The target is a bacterial DUF3303 domain-containing protein.

Target sequence: MASYQLRWKTEPGLRGLSCSGFEAVEIPQAGPANEGRVVVEFASEVERDAVLRQLEEAFGAQRFSNNAAAFETVKAYVVEWAAKRSG

Starting antibody Fv, numbered sequentially along each chain: VH: QVQLQQSAAELARPGASVKMSCKASGYDFTFNFMHWVKQRPGQGLEWIGYIFPVVNVIEYNQNFKDKTTLTADKSSSTAYMQLNSLTSEDSAVYYCAREPMFGRIDYWGQGTLVTVSA VL: DIVLTQSPASLAVSLGQRATISCRASESVRGKRKNYLNWFQQTPGQPPKLLIYGASNLESGVPARFSGSGSGTDFSLNIHPMEEDDTAMYFCQQSYKLPLTFGGGTKLEIK

Structure prediction before any mutation:
Amino acid sequence: MASYQLRWKTEPGLRGLSCSGFEAVEIPQAGPANEGRVVVEFASEVERDAVLRQLEEAFGAQRFSNNAAAFETVKAYVVEWAAKRSG
Amino acid sequence: QVQLQQSAAELARPGASVKMSCKASGYDFTFNFMHWVKQRPGQGLEWIGYIFPVVNVIEYNQNFKDKTTLTADKSSSTAYMQLNSLTSEDSAVYYCAREPMFGRIDYWGQGTLVTVSA
Amino acid sequence: DIVLTQSPASLAVSLGQRATISCRASESVRGKRKNYLNWFQQTPGQPPKLLIYGASNLESGVPARFSGSGSGTDFSLNIHPMEEDDTAMYFCQQSYKLPLTFGGGTKLEIK
């Protein structure tokens, strides 16, 4: 298990916000207001990269009316994924 | 076995409110999107909004923003929709429908018929 | 709003033949990797049933005679061979942008 900070950005569109640019960094960093962040552990780089792809597919649609909704939804998804893996 | 059991048909007068329920079983209610959809007789399907219960994120179709209130009770795995200030235009079948992710809306409740008459 | 225009509005197909239903979106419903376009079947008095998701993915338990194709703005649902149980309304639906929207429907029946 290795700890990463997942990061992503909200992208404004005509009919809502989407999430994109999902990446994982080993050292937590501050970022701009339009960037979501959550700390998560992965068992391997293969698992990490698969989760990053799933997040991009899950949240690439313009489904949020504001940044807080987007950040809380993605964070909850990652936290729940991590909890189910360990359970 | 995913199931969405909706509450019984409602008969209401104009100006009243109704609150219907959608009880989920066979999956993790809190970590799935729940959509609500309206269908009037002989007409198409109209998306009302969704709720994501784990974080209480709610999105409405603007046409329903002043008409509807979506809530969820995580402890009972039940989603609710309240319709306010009823008119004859609100007479329809209302469906709840699950989305696990990716825009895939895979399971629907049986529908709740609302009839608004003077 | 993204308008989904289905054609034809109604279609009669002989048993064993191919039925083709089209759906045109007023804007692209394709994200980076996938199309957010679903197909539903609805028989009278029943809720919609998911047939196809992501434009071309067959939902589990749906017969292989159903297939979907297309990308971006132009999509098709194909039924081959046509069977008696396929008499129903069919709707396309997009999940790419708020508000989520449905096509006007296509009534399919046996000729």

All structures and binding effects described here are computed, not measured.

## Mutant 1

VH M101→R + VL L98→N is predicted to be neutral relative to the starting design, which remains the reference. In CDR-H3, the methionine lies against target F59 and Y77, whereas arginine finds no stable partner. In CDR-L3, asparagine preserves the leucine's contacts with target Q62 and R63 and adds a hydrogen bond to the R63 backbone. VH F102 also reaches target F59, so gains may offset losses.

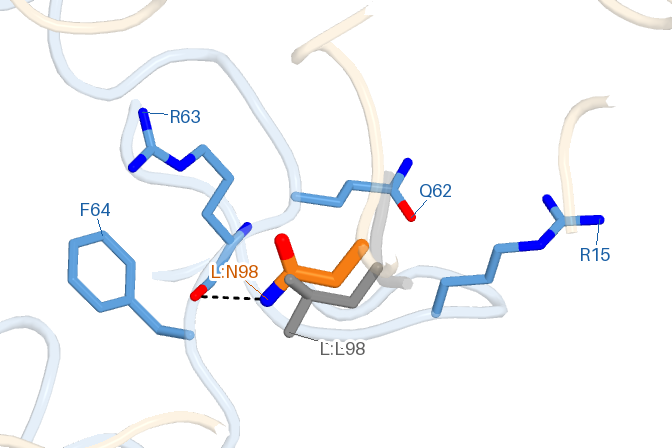
VL L98→N beside target R15, Q62, R63 and F64, with the old side chain gray, the new one orange and target residues blue. Throughout, dashed lines are the polar contacts of just the one model drawn; the discussion ignores those that don't recur across predictions.

## Mutant 2

With VH F31→V + VL Y96→N, predicted affinity decreases sharply. The CDR-H1 phenylalanine covers target helix residues A76, Y77 and E80, while the CDR-L3 tyrosine rests on target A61 and pairs with the Q62 backbone. The mutant cannot be placed reliably, but smaller side chains plausibly leave these surfaces uncovered.

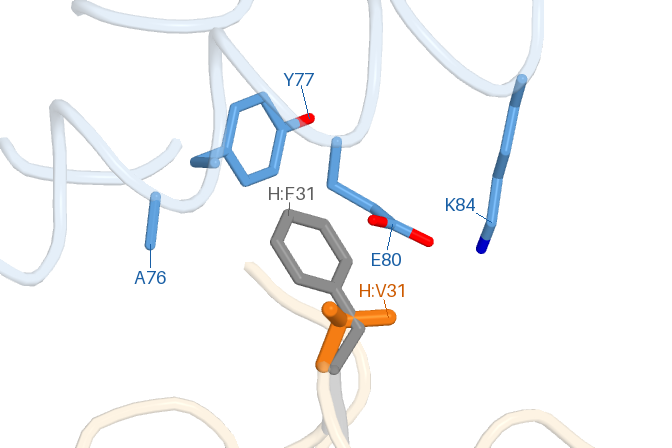
VH F31→V, laid onto the reference pose, near target A76, Y77, E80 and K84.

## Mutant 3

VH V57→P + VL Y96→F is predicted to be strongly deleterious. The valine contacts target A69, and proline could distort its CDR-H2 backbone. The VL replacement removes only a hydroxyl. With no dependable model of the complex, their effects cannot be separated.

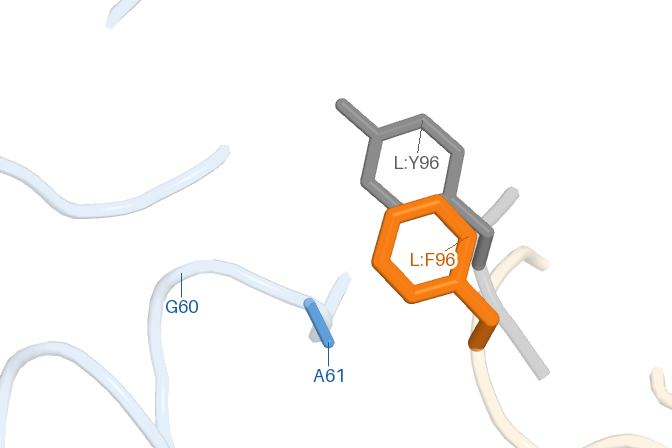
VL Y96→F near target G60 and A61.

## Mutant 4

Computed binding goes down with VH D28→L + VL Y36→R. Leucine removes a CDR-H1 negative charge near target E80, which should help in principle. Arginine, however, displaces a CDR-L1 ring that lies on target A61 and hydrogen-bonds to the E57 backbone. That loss may dominate, although the new pose is uncertain.

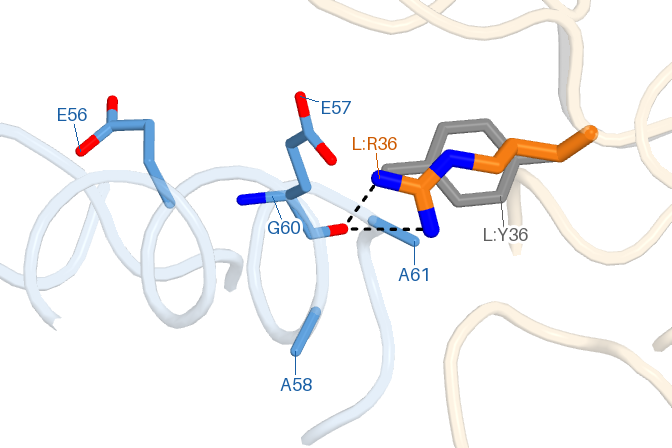
VL Y36→R near target E56, E57, A58, G60 and A61.

## Mutant 5

VH M101→V + VL L98→E comes out far behind in the prediction. Valine has less reach than the methionine that meets target F59 and Y77, and glutamate puts a charge where leucine lies against target R63. No reliable pose emerges to show whether that charge finds a partner.

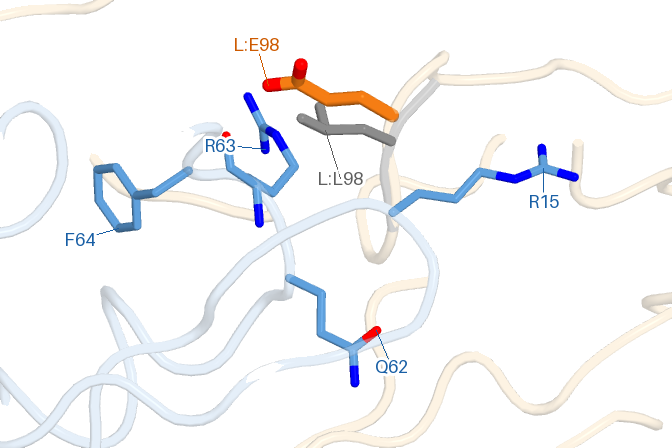
VL L98→E near target R15, Q62, R63 and F64.

## Mutant 6

VH Y50→R + VL K97→D is predicted to weaken binding greatly. Aspartate might suit target R15 better than the like-charged CDR-L3 lysine does. However, the CDR-H2 tyrosine that hydrogen-bonds to the target R63 backbone gives way to a positive charge beside that arginine. Repulsion is plausible, but the mutant's placement is unresolved.

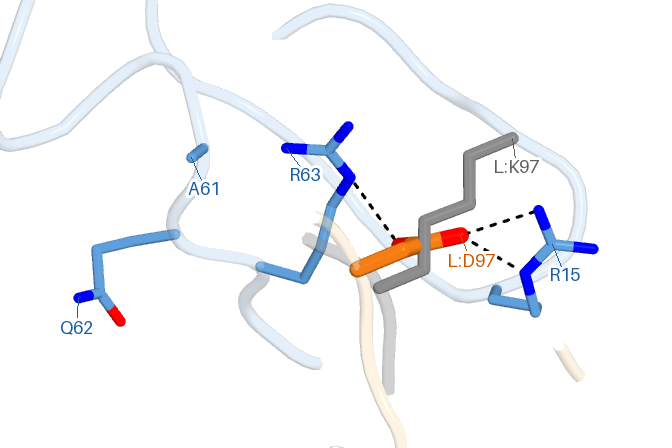
VL K97→D near target R15, A61, Q62 and R63.

## Mutant 7

Predicted affinity decreases steeply for VH D28→Y + VL L98→R. Tyrosine removes the charge facing target E80 but adds bulk, while arginine brings positive charge toward target R15 and R63. Crowding or repulsion could explain why no convincing complex is modelled.

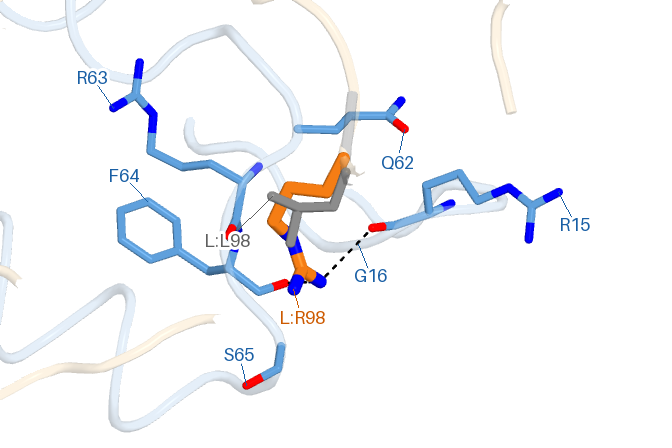
VL L98→R near target R15, G16, Q62, R63, F64 and S65.

## Mutant 8

VH F33→Y + VL L98→Q is predicted to be highly deleterious and yields no trustworthy pose. The CDR-H1 phenylalanine only grazes target R63 and T73, while the leucine lies against R63. Both replacements add polar groups, which may be costly to bury without hydrogen-bond partners.

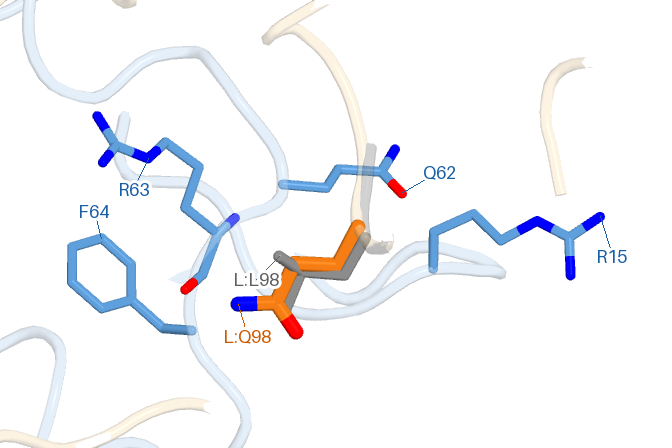
VL L98→Q near target R15, Q62, R63 and F64.

## Mutant 9

For VH F33→E + VL L98→H, computed binding goes down. Glutamate could in principle pair with target R63, but the mutant gives up nonpolar side chains around that residue. Its pose is too uncertain to establish a cause.

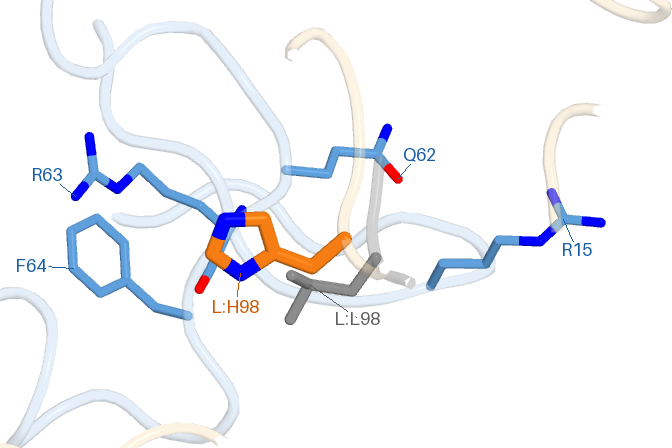
VL L98→H near target R15, Q62, R63 and F64.

## Mutant 10

VH V54→I + VL K97→R leaves predicted affinity essentially unchanged. In CDR-H2, isoleucine skims target A76 as valine does. Arginine retains the lysine's packing on target R15 and Q62, reaches L14 and hydrogen-bonds to Q62. The salt bridge from VL E27 to target R15 disappears, perhaps cancelling these gains.

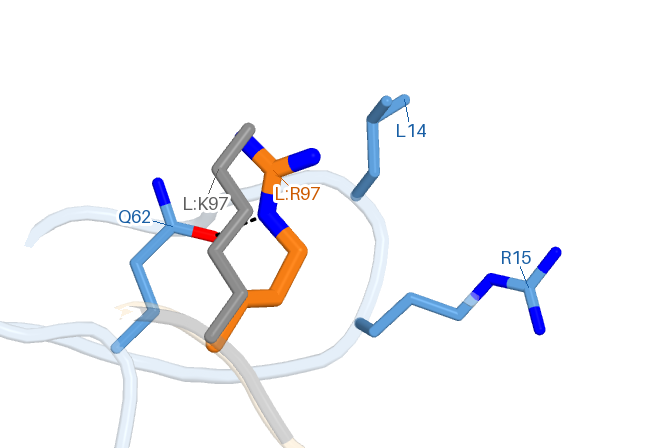
VL K97→R near target L14, R15 and Q62.

## Mutant 11

VH M101→R + VL K97→G is predicted to strengthen binding greatly and becomes the reference. Arginine keeps the methionine's contact with target Y77 but not F59. Glycine removes the positive charge beside target R15, against which framework residue VL I2 now settles. VL Y96 gains a hydrogen bond to target Q62 and VH F33 meets T73 more fully, although VH F31 leaves Y77.

Because the same arginine appears in the neutral first mutant, relief of repulsion by glycine is an attractive explanation, but neither replacement is tested alone.

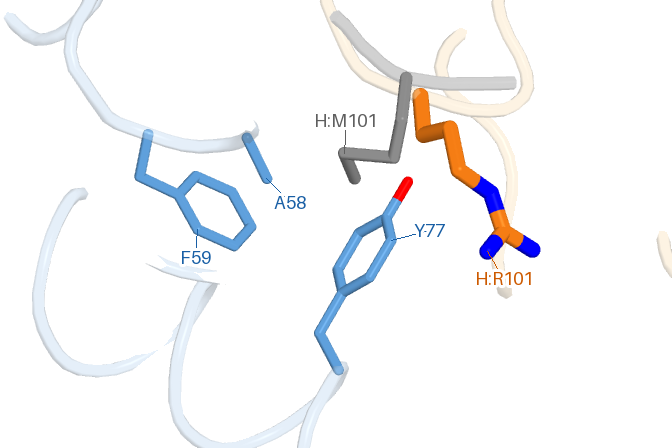
VH M101→R near target A58, F59 and Y77.

## Mutant 12

Against the new reference, VH F33→Y + VH E99→D falls far behind in the prediction. The phenylalanine now rests on target R63 and T73, and the CDR-H3 glutamate forms a salt bridge with R63. The shorter aspartate may not reach, and the added hydroxyl may again fit poorly, though no reliable pose supports either inference.

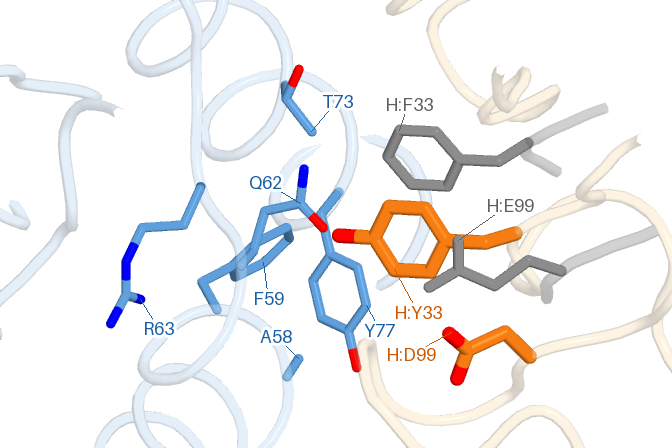
VH F33→Y + VH E99→D near target A58, F59, Q62, R63, T73 and Y77.

## Mutant 13

The predicted effect of VH P100→G + VH G103→S, both in CDR-H3, is neutral. Glycine loses the proline's backbone hydrogen bond to target Y77, while serine adds a glancing contact with E57 to that with R63. VH F102 leaves target A58, but a new salt bridge between VL R33 and target E56 may compensate.

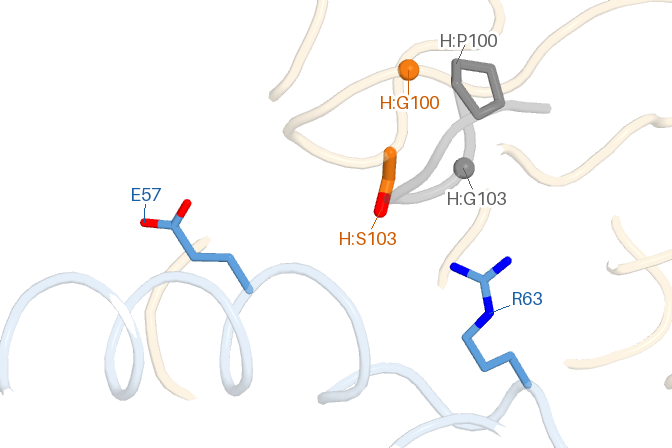
VH G103→S + VH P100→G near target E57 and R63.

## Mutant 14

VH H35→R + VH R101→W is predicted to weaken binding. The CDR-H1 histidine brushes target R63, whereas its replacement makes no lasting contact, and tryptophan only skims A58 and Y77. VH F33 and VH Y50 both lose their hold on target R63. This disruption appears to outweigh new salt bridges to target K84 and E56.

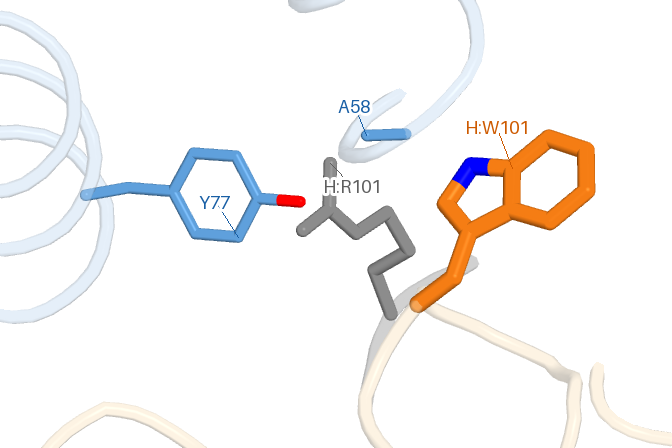
VH R101→W near target A58 and Y77.

## Mutant 15

With VH V54→K + VH F102→P, predicted affinity increases substantially, and the mutant becomes the reference. Lysine, like valine, makes only slight contact with target A76. In CDR-H3, the phenylalanine lies on target E57 and A58, whereas proline nestles among A58, F59, R63 and Y77. VH F31 regains target Y77, and VL Y36 adds a hydrogen bond to the G60 backbone.

The compact ring may fit this partly aromatic site more closely and stiffen the loop. Lysine could also contribute, through attraction to the acidic target helix.

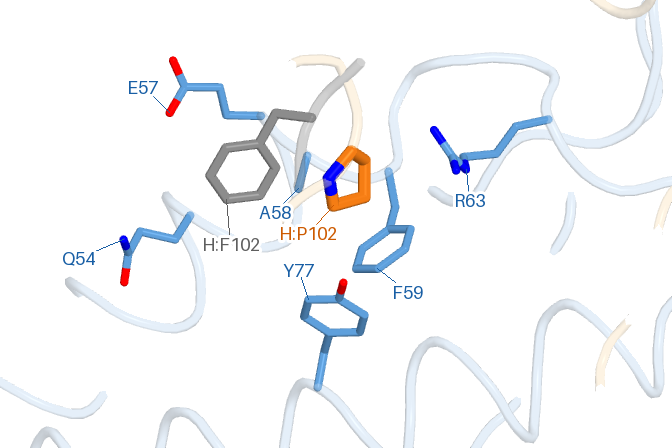
VH F102→P near target Q54, E57, A58, F59, R63 and Y77.

## Mutant 16

Computed binding goes down markedly with VL E27→K + VL L98→G. In CDR-L1, a salt bridge to target R15 becomes a meeting of like charges. Glycine keeps the backbone hydrogen bond to target R15 but loses the one to Q62, along with the leucine's packing on R63 and F64. Both replacements probably loosen the grip on these loops.

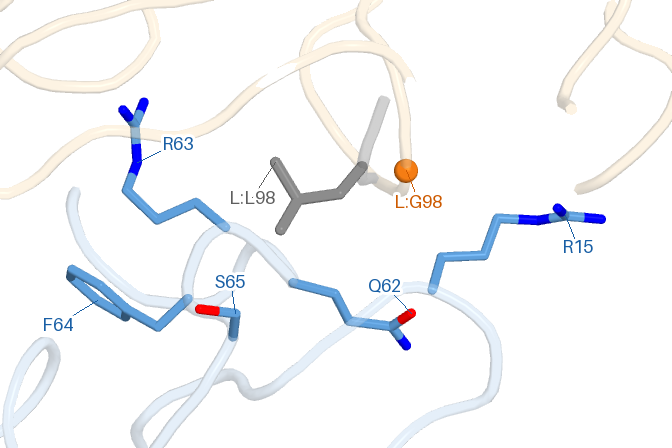
VL L98→G near target R15, Q62, R63, F64 and S65.

## Mutant 17

VH F31→L + VL Y36→K is predicted to be deleterious. Leucine retains target E80 but loses A76 and Y77. Lysine preserves the tyrosine's contacts with target E57 and A61 but not G60. VH F33 and VH F52 also withdraw from target Y77, suggesting that the original rings support a wider packing arrangement.

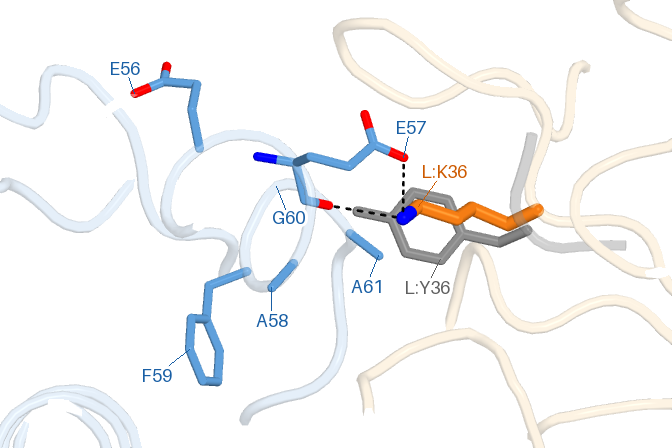
VL Y36→K near target E56, E57, A58, F59, G60 and A61.

## Mutant 18

VL Y96→F + VL L98→Y comes out behind in the prediction. Phenylalanine reproduces the original contacts with target A61 and Q62. The incoming tyrosine, however, loses the leucine's packing on target R63 and F64 and its backbone bond to Q62. Its ring may be too bulky here, although the missing hydroxyl at VL position 96 could also matter.

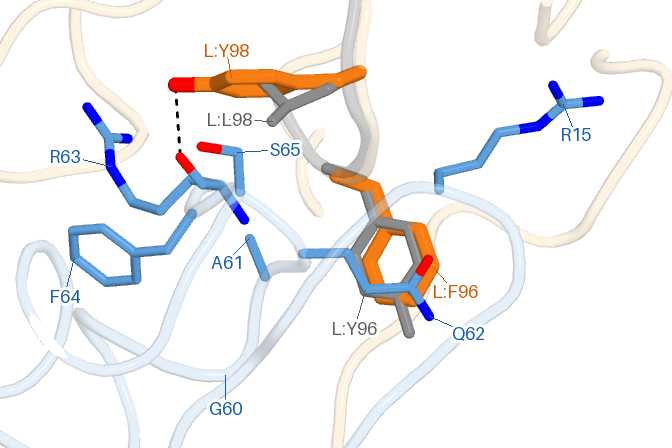
VL L98→Y + VL Y96→F near target R15, G60, A61, Q62, R63, F64 and S65.

## What the target favors

The best design is mutant 15, which carries VH V54→K + VH M101→R + VH F102→P + VL K97→G. Its interface is confidently modelled, with VH R101 now against target W81, and its predicted binding far exceeds that of the starting design.

Final sequence: VH: QVQLQQSAAELARPGASVKMSCKASGYDFTFNFMHWVKQRPGQGLEWIGYIFPKVNVIEYNQNFKDKTTLTADKSSSTAYMQLNSLTSEDSAVYYCAREPRPGRIDYWGQGTLVTVSA VL: DIVLTQSPASLAVSLGQRATISCRASESVRGKRKNYLNWFQQTPGQPPKLLIYGASNLESGVPARFSGSGSGTDFSLNIHPMEEDDTAMYFCQQSYGLPLTFGGGTKLEIK

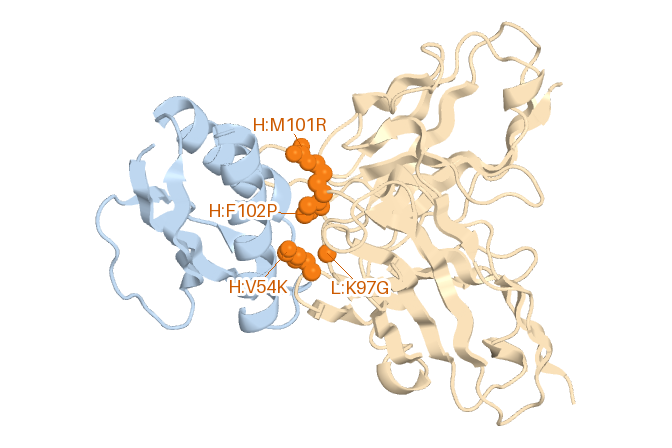
The final complex, with the target pale blue, the binder pale orange and side chains that differ from the start as orange spheres.

On the target helix bearing T73, A76 and Y77, the predictions favor aromatic cover from VH F31, VH F33 and VH F52, with compact VH P102 between Y77 and F59. Target R63 suits a long acidic side chain at VH E99, nonpolar packing from VL L98 and a hydrogen bond to its backbone from VH Y50. VL Y36, VL Y96 and VH E59 supply further backbone hydrogen bonds along target residues 57 to 65. Near target R15, the favored arrangement is acidic VL E27 with glycine at VL position 97.

Because replacements are tested in pairs, individual preferences remain inferences. The predictions argue against adding positive charge near target R15 or R63, shortening the salt bridge partner of R63, making VH F33 more polar, or losing the rings at VH F31 and VL Y36. They also favor keeping VL L98, where only asparagine appears in a mutant without a predicted loss.